Q: The target is streptomycin 6-kinase from Actinomycetes: MGGLYGLLHVPAPPQLVTLSSCVDRWSGELAELPRDAPVPRRQVEQAVALGRDLAVDAATDGRLIHTDLHYANVLAGDREPWLAIDPKPLSGDPHYEVAPMLWNRWDELAAAPRGIRDGVRLRFHTIVDVAGLDEHRARDWVVVRMLCNALWRLQDPPGVRRQLPTDDYLTRCITIAKSVQD

The starting minibinder is: MMSSFEEEVAIIEERYRRTAEALREMFADYDSEASKKQLESALEQLDELRELILRIAKKLYKN

Predicted structure:
Amino acid sequence: MGGLYGLLHVPAPPQLVTLSSCVDRWSGELAELPRDAPVPRRQVEQAVALGRDLAVDAATDGRLIHTDLHYANVLAGDREPWLAIDPKPLSGDPHYEVAPMLWNRWDELAAAPRGIRDGVRLRFHTIVDVAGLDEHRARDWVVVRMLCNALWRLQDPPGVRRQLPTDDYLTRCITIAKSVQD
Amino acid sequence: MMSSFEEEVAIIEERYRRTAEALREMFADYDSEASKKQLESALEQLDELRELILRIAKKLYKN
Repeated sequence: MGGLYGLLHVPAPPQLVTLSSCVDRWSGELAELPRDAPVPRRQVEQAVALGRDLAVDAATDGRLIHTDLHYANVLAGDREPWLAIDPKPLSGDPHYEVAPMLWNRWDELAAAPRGIRDGVRLRFHTIVDVAGLDEHRARDWVVVRMLCNALWRLQDPPGVRRQLPTDDYLTRCITIAKSVQD
Repeated sequence: MMSSFEEEVAIIEERYRRTAEALREMFADYDSEASKKQLESALEQLDELRELILRIAKKLYKN
């Protein structure tokens, strides 16, 4: 792979939190979701299994990654002025970065005549192609990250206000996770 | 007046600028030559990632 992976690979600074430690914790929290949580059990179980495998995979750490590419928040109108989203770089895996880029311009994607699933898949394959990523690994990370996003929304404290209602947010997470697998 | 793509680019550039600031702040208390080289390498990696993300964004905008 001559793209992003091959050009400037050096160890991430040792001061950075590792993605493996994060996904290990997130997988445990996903596994503790009650059976009646408003996310499909099949996808939860899949994300837990994948996340546990990724947590022990040596390839999960070592590259500088940007964890919060929510630049679509402004375009989608999902921006909260009081939510200061500071970037938190990690020692991680570039495949983790794919999922946020699938979220961009959601309203345009949802309105597309070819359907939302086809649009998500087109974006996914475009990103994988341009970035020189492994399609299988990118798919696994998209599933894990979308279920983690759903988990984090369900963990919001009482009184937190979001522009996108929780049901719509969760539906979007699950739609993305399902679209890249089929 | 910016186009929708120009707005997306501006957001990406700002996010990466803030990440560079976060990296510099993380290294503010480390004074060794090894730490300085690690920061320089991390900033170079971030810049390459920024360029890649912008190329991806451009491709996705056309589709």

A: All structures and changes in binding described here are predictions, not measurements.

Q: What does M26F do in the binder's first helix?

A: It is predicted to impair binding. Met26 rests against target Leu16, and Phe keeps that contact while also reaching Gln15, so the contacts don't explain the loss.

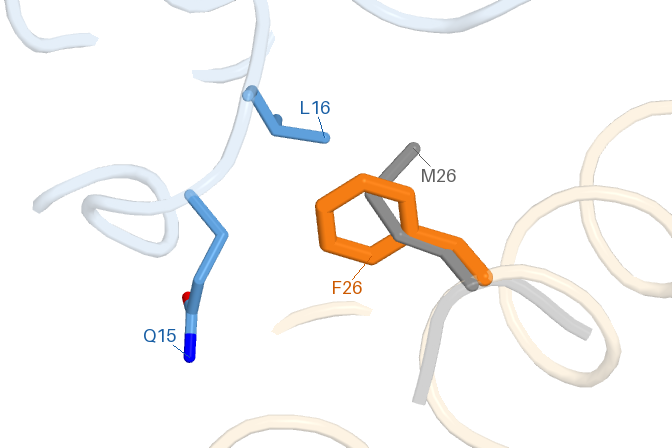
M26F beside target Gln15 and Leu16, with the old side chain gray, the new one orange and target residues blue. Only one of the repeated predictions is pictured each time, with dashes for its possible hydrogen bonds; the text counts only contacts that most of the models share.

Q: And R18F + A42I + Q45V, across both helices?

A: This variant is expected to be a much weaker binder, with no reliable placement. Originally, binder Arg18 pairs with target Asp86, Ala42 touches Pro13, and Gln45 hydrogen-bonds to the Val10 backbone. Phe and Val side chains cannot make those polar links, though no swap can be blamed individually.

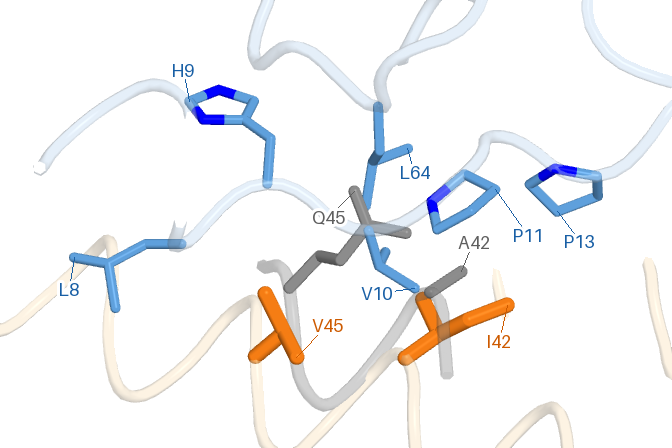
Q45V and A42I near target Val10, Pro13 and Leu64.

Q: What about E48M + L49Y + N63S, in the second helix and tail?

A: Predicted binding is about unchanged. Binder position 48 shifts from target Leu8 to Leu7, and Ser63 makes no lasting contact. Where Leu49 only grazed the target, Tyr lies against Leu4, Leu8 and His66 and hydrogen-bonds to Glu97, but binder Leu46 loses target Leu64. The starting design stays.

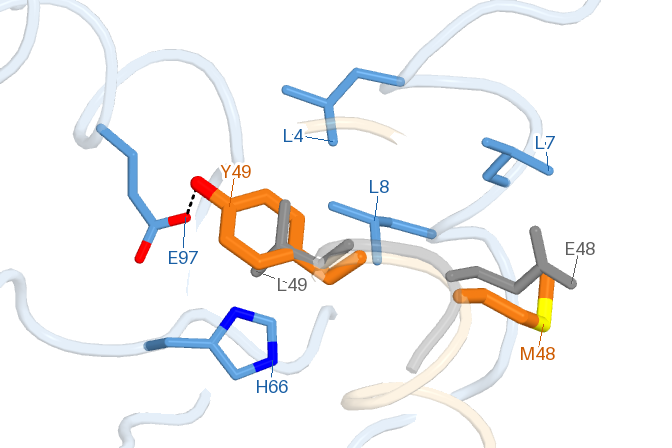
L49Y and E48M with target Leu4, Leu7, Leu8, His66 and Glu97.

Q: How does I11K + F27H + L52W fare?

A: By the model, it is far less likely to bind, and it finds no dependable pose. The original residues all make nonpolar contacts: Ile11 with target Tyr71 and Val74, Phe27 with Pro13, and Leu52 with Leu4, Val130 and Ala131. Added charge, polarity or bulk could each disturb these.

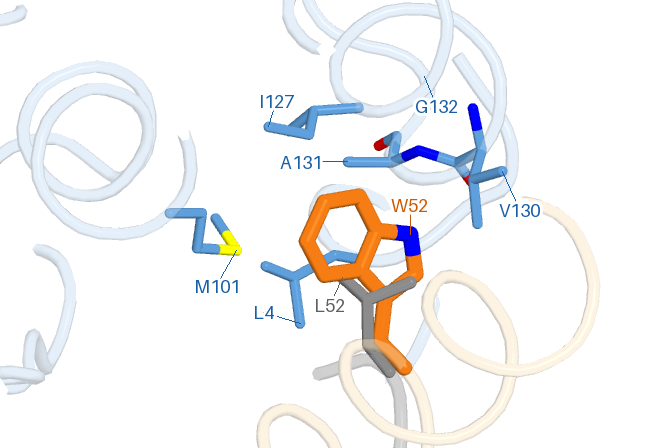
L52W laid onto the earlier design's pose, near target Leu4, Val130 and Ala131.

Q: What comes of S4P + E14V + R50Q?

A: It is predicted to improve binding and becomes the running best. Near the start of the first helix, Pro4 sits against target Arg105, which Ser only brushed, and binder Glu7 gains a salt bridge to that arginine. Positions 14 and 50 have no stable target contact before or after. Proline may settle this end, but its share is not isolated.

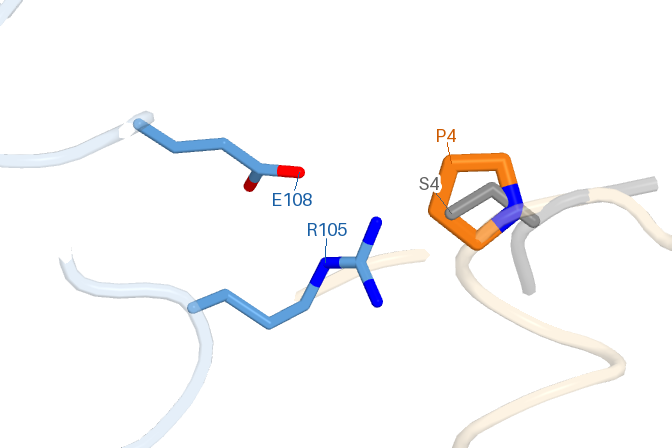
S4P beside target Arg105 and Glu108.

Q: And I11Q on that design?

A: A weaker binder is expected. Binder Ile11 has no steady contact in the running best, and Gln only skims target Tyr71. Binder Pro4, Glu7 and Glu8 lose contacts with target Arg105, suggesting an indirect cost.

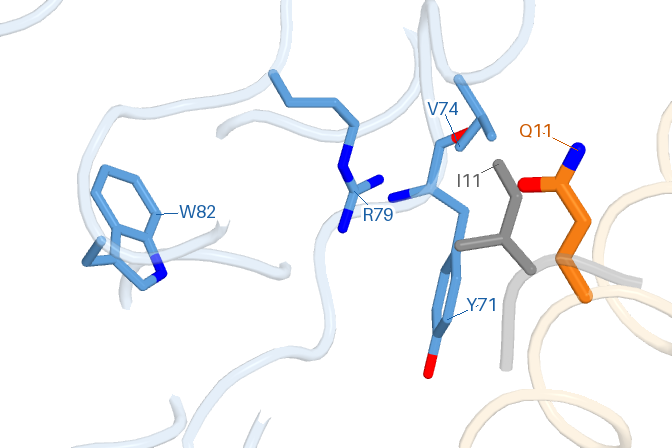
I11Q near target Tyr71 and Val74.

Q: What happens with F27P + Y30L + S41A?

A: The model makes binding less likely. Late in the first helix, Pro27 replaces Phe's packing against target Pro13 and Gln15 with a backbone hydrogen bond to Gln15. In the binder's loop, Leu30 loses Tyr's contact with Gln15, while position 41 still hardly reaches target Val10. Losing both rings may matter, as may proline's strain on a helix.

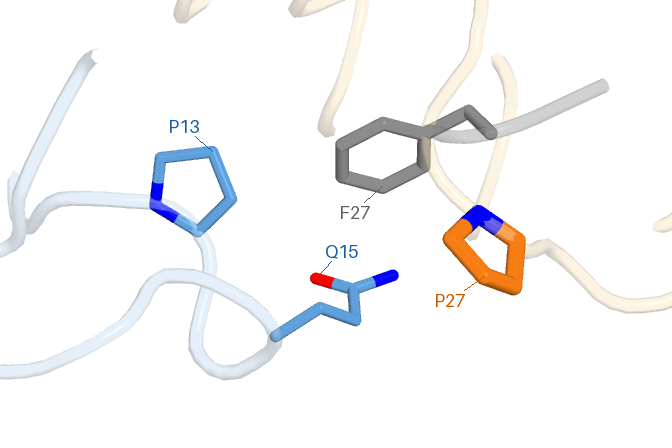
F27P beside target Pro13 and Gln15.

Q: And F27L alone?

A: It is predicted to impair binding. Leu still meets target Pro13 and Gln15, but binder Glu7 loses its distant salt bridge to target Arg105. The flat Phe ring may seat the helix better.

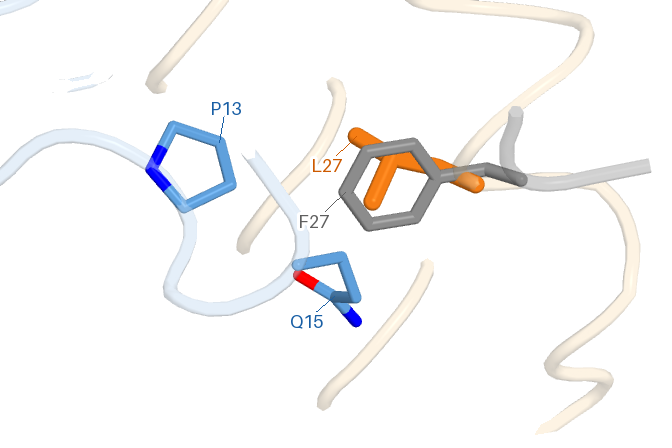
F27L beside target Pro13 and Gln15.

Q: What does I11Q + L54Y give?

A: This pair is expected to be a weaker binder. Gln11 now contacts target Tyr71, Val74 and Leu75, while position 54, in the second helix, stays off the target. Binder Arg18 loses target Pro87, and Arg55 loses Val130. Both Gln11 variants fall behind, hinting that Ile suits this position better.

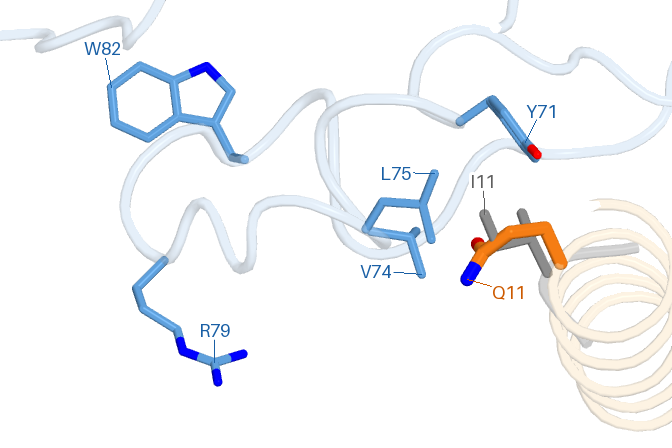
I11Q with target Tyr71, Val74 and Leu75.

Q: What about L23E, in the first helix?

A: Binding becomes far less likely by the model, with no trustworthy pose. Binder Leu23 nestles against target Leu64 and Pro89. Glu probably pays heavily to bury its charge between these nonpolar partners.

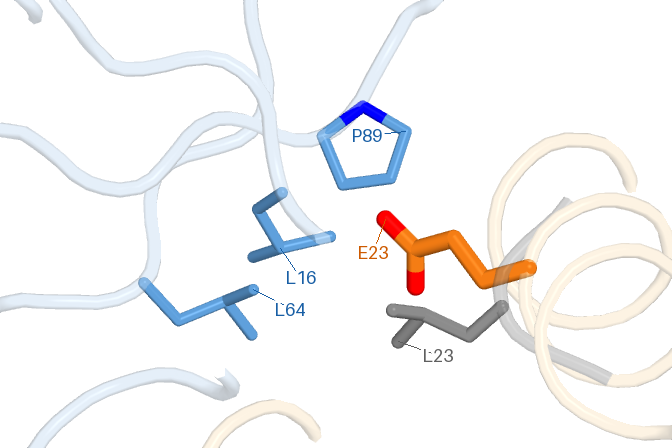
L23E laid onto the earlier design's pose, near target Leu16, Leu64 and Pro89.

Q: And P4Y + T19F, in the same helix?

A: They are predicted to impair binding severely. Tyr4 keeps Pro's contact with target Arg105, and Phe19 adds target Ile65 to Thr's partners, His66 and Pro89. However, binder Glu7, Arg15 and Arg18 all lose contacts, so the larger rings may displace the helix.

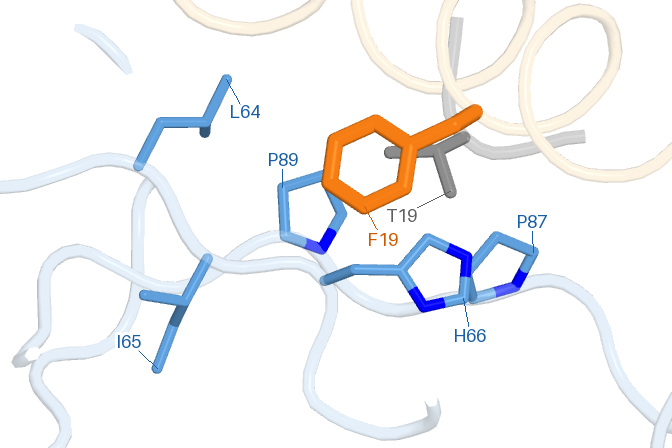
T19F among target Ile65, His66 and Pro89.

Q: How does R18W + A22S + L46F turn out?

A: A much weaker binder is expected, and no convincing complex emerges. Beforehand, binder Arg18 leans on target Pro87, Ala22 grazes Pro87 and Pro89, and Leu46 meets Leu64. Crowding by Trp or Phe is plausible, but the cause is unresolved.

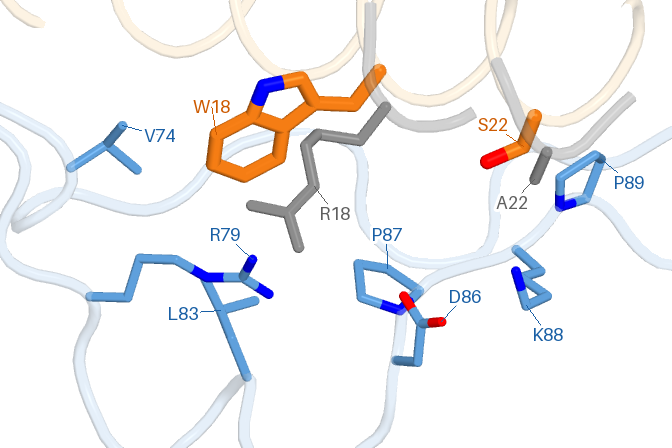
R18W and A22S near target Asp86, Pro87 and Pro89.

Q: And R18Y by itself?

A: Predicted binding hardly moves. Tyr lies against target Pro87 as Arg does, so this position apparently tolerates a ring and needs no positive charge. Arg18 stays.

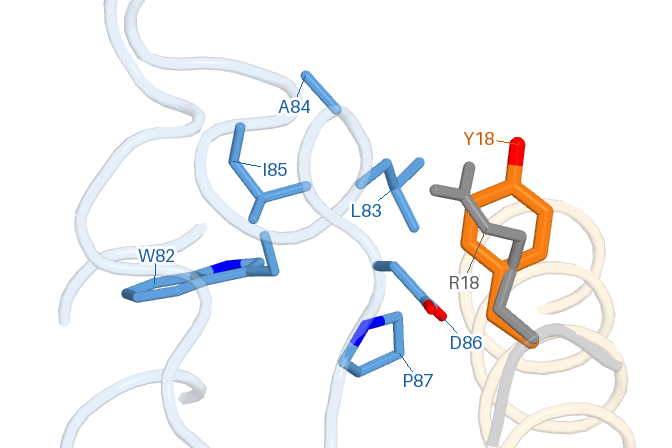
R18Y near target Ile85, Asp86 and Pro87.

Q: What does R15N + A22Q do, midway along the first helix?

A: It is expected to be a stronger binder and becomes the running best. Binder Arg15 hydrogen-bonds to target His66 but lies near the like-charged Arg145. Neutral Asn stays against His66 and bonds to the Leu69 backbone. Gln22 reaches further than Ala, bonding to the target's Pro87 backbone and touching Pro89. Less repulsion and new hydrogen bonds could both help.

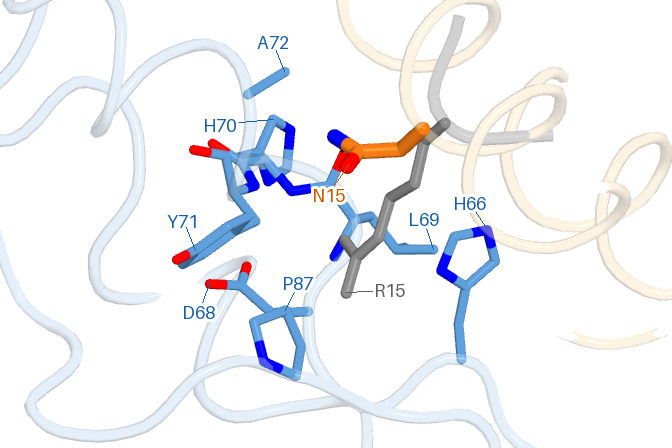
R15N with target His66, Asp68 and Leu69.

Q: And N15Q + M26Q + I53Q?

A: It is about equally likely to bind, by the model. Gln15 bonds to target His66 but loses the Leu69 backbone bond, and Gln26 loosens Met's contact with target Leu16 and Pro89. In the second helix, Gln53 trades Ile's packing against target Leu69 for a bond to His66. These effects may cancel, and the running best stays.

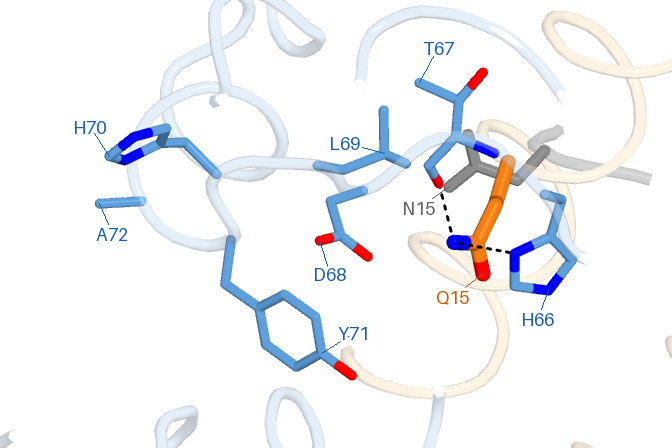
N15Q with target His66 and Leu69.

Q: What about A42L, in the second helix?

A: It is predicted to improve binding and is carried forward. Ala scarcely reaches target Leu64, whereas Leu meets both Leu16 and Leu64, probably filling a hydrophobic gap. Binder Gln38 also gains a hydrogen bond to the target's Pro14 backbone.

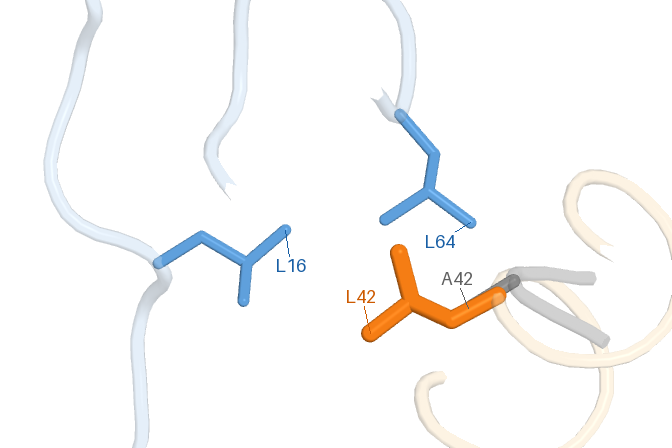
A42L beside target Leu16 and Leu64.

Q: And I11T + T19D + L60V?

A: The model makes this variant far less likely to bind. Binder position 11 moves from target Ala72 to Tyr71. Asp19 keeps Thr's hydrogen bond to target His66 but no longer packs against it, and brings charge next to Pro89. Late in the second helix, the shorter Val60 retains target Arg123 and Thr126 but loses Ile127. Any of these could contribute.

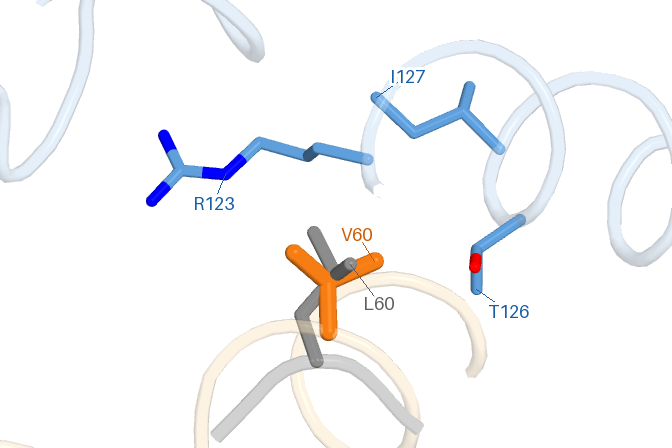
L60V with target Arg123, Thr126 and Ile127.

Q: Which design is best overall?

A: The one carrying S4P + E14V + R15N + A22Q + A42L + R50Q. It has a confidently modelled interface and is expected to be a much stronger binder than the start: MMSPFEEEVAIIEVNYRRTAEQLREMFADYDSEASKKQLESLLEQLDELQELILRIAKKLYKN

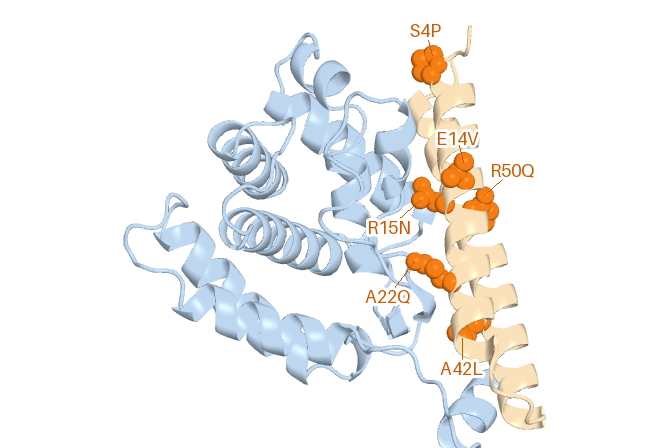
The final complex, with the target pale blue, the binder pale orange and side chains that differ from the start as orange spheres.

Q: What does this target want from a binder?

A: The predictions favor nonpolar side chains on two patches. Binder Leu23, Leu42 and Leu46 cover the target's Leu16, Leu64 and Pro89, with Met26 and Phe27 nearby at Pro14. Binder Leu52, Ile56 and Leu60 cover the target helix from Arg123 to Ala131.

They also favor compact, neutral hydrogen-bonding residues at binder positions 15 and 19, facing target His66 and Leu69, and acids at 7 and 8, facing target Arg105. Position 18 accepts Arg or Tyr.

Above all, they argue against Glu at binder position 23, and also against Gln at 11, Phe at 26 and Leu at 27. Phe or Asp at 19 and Val at 60 are suspect, though seen only alongside other swaps.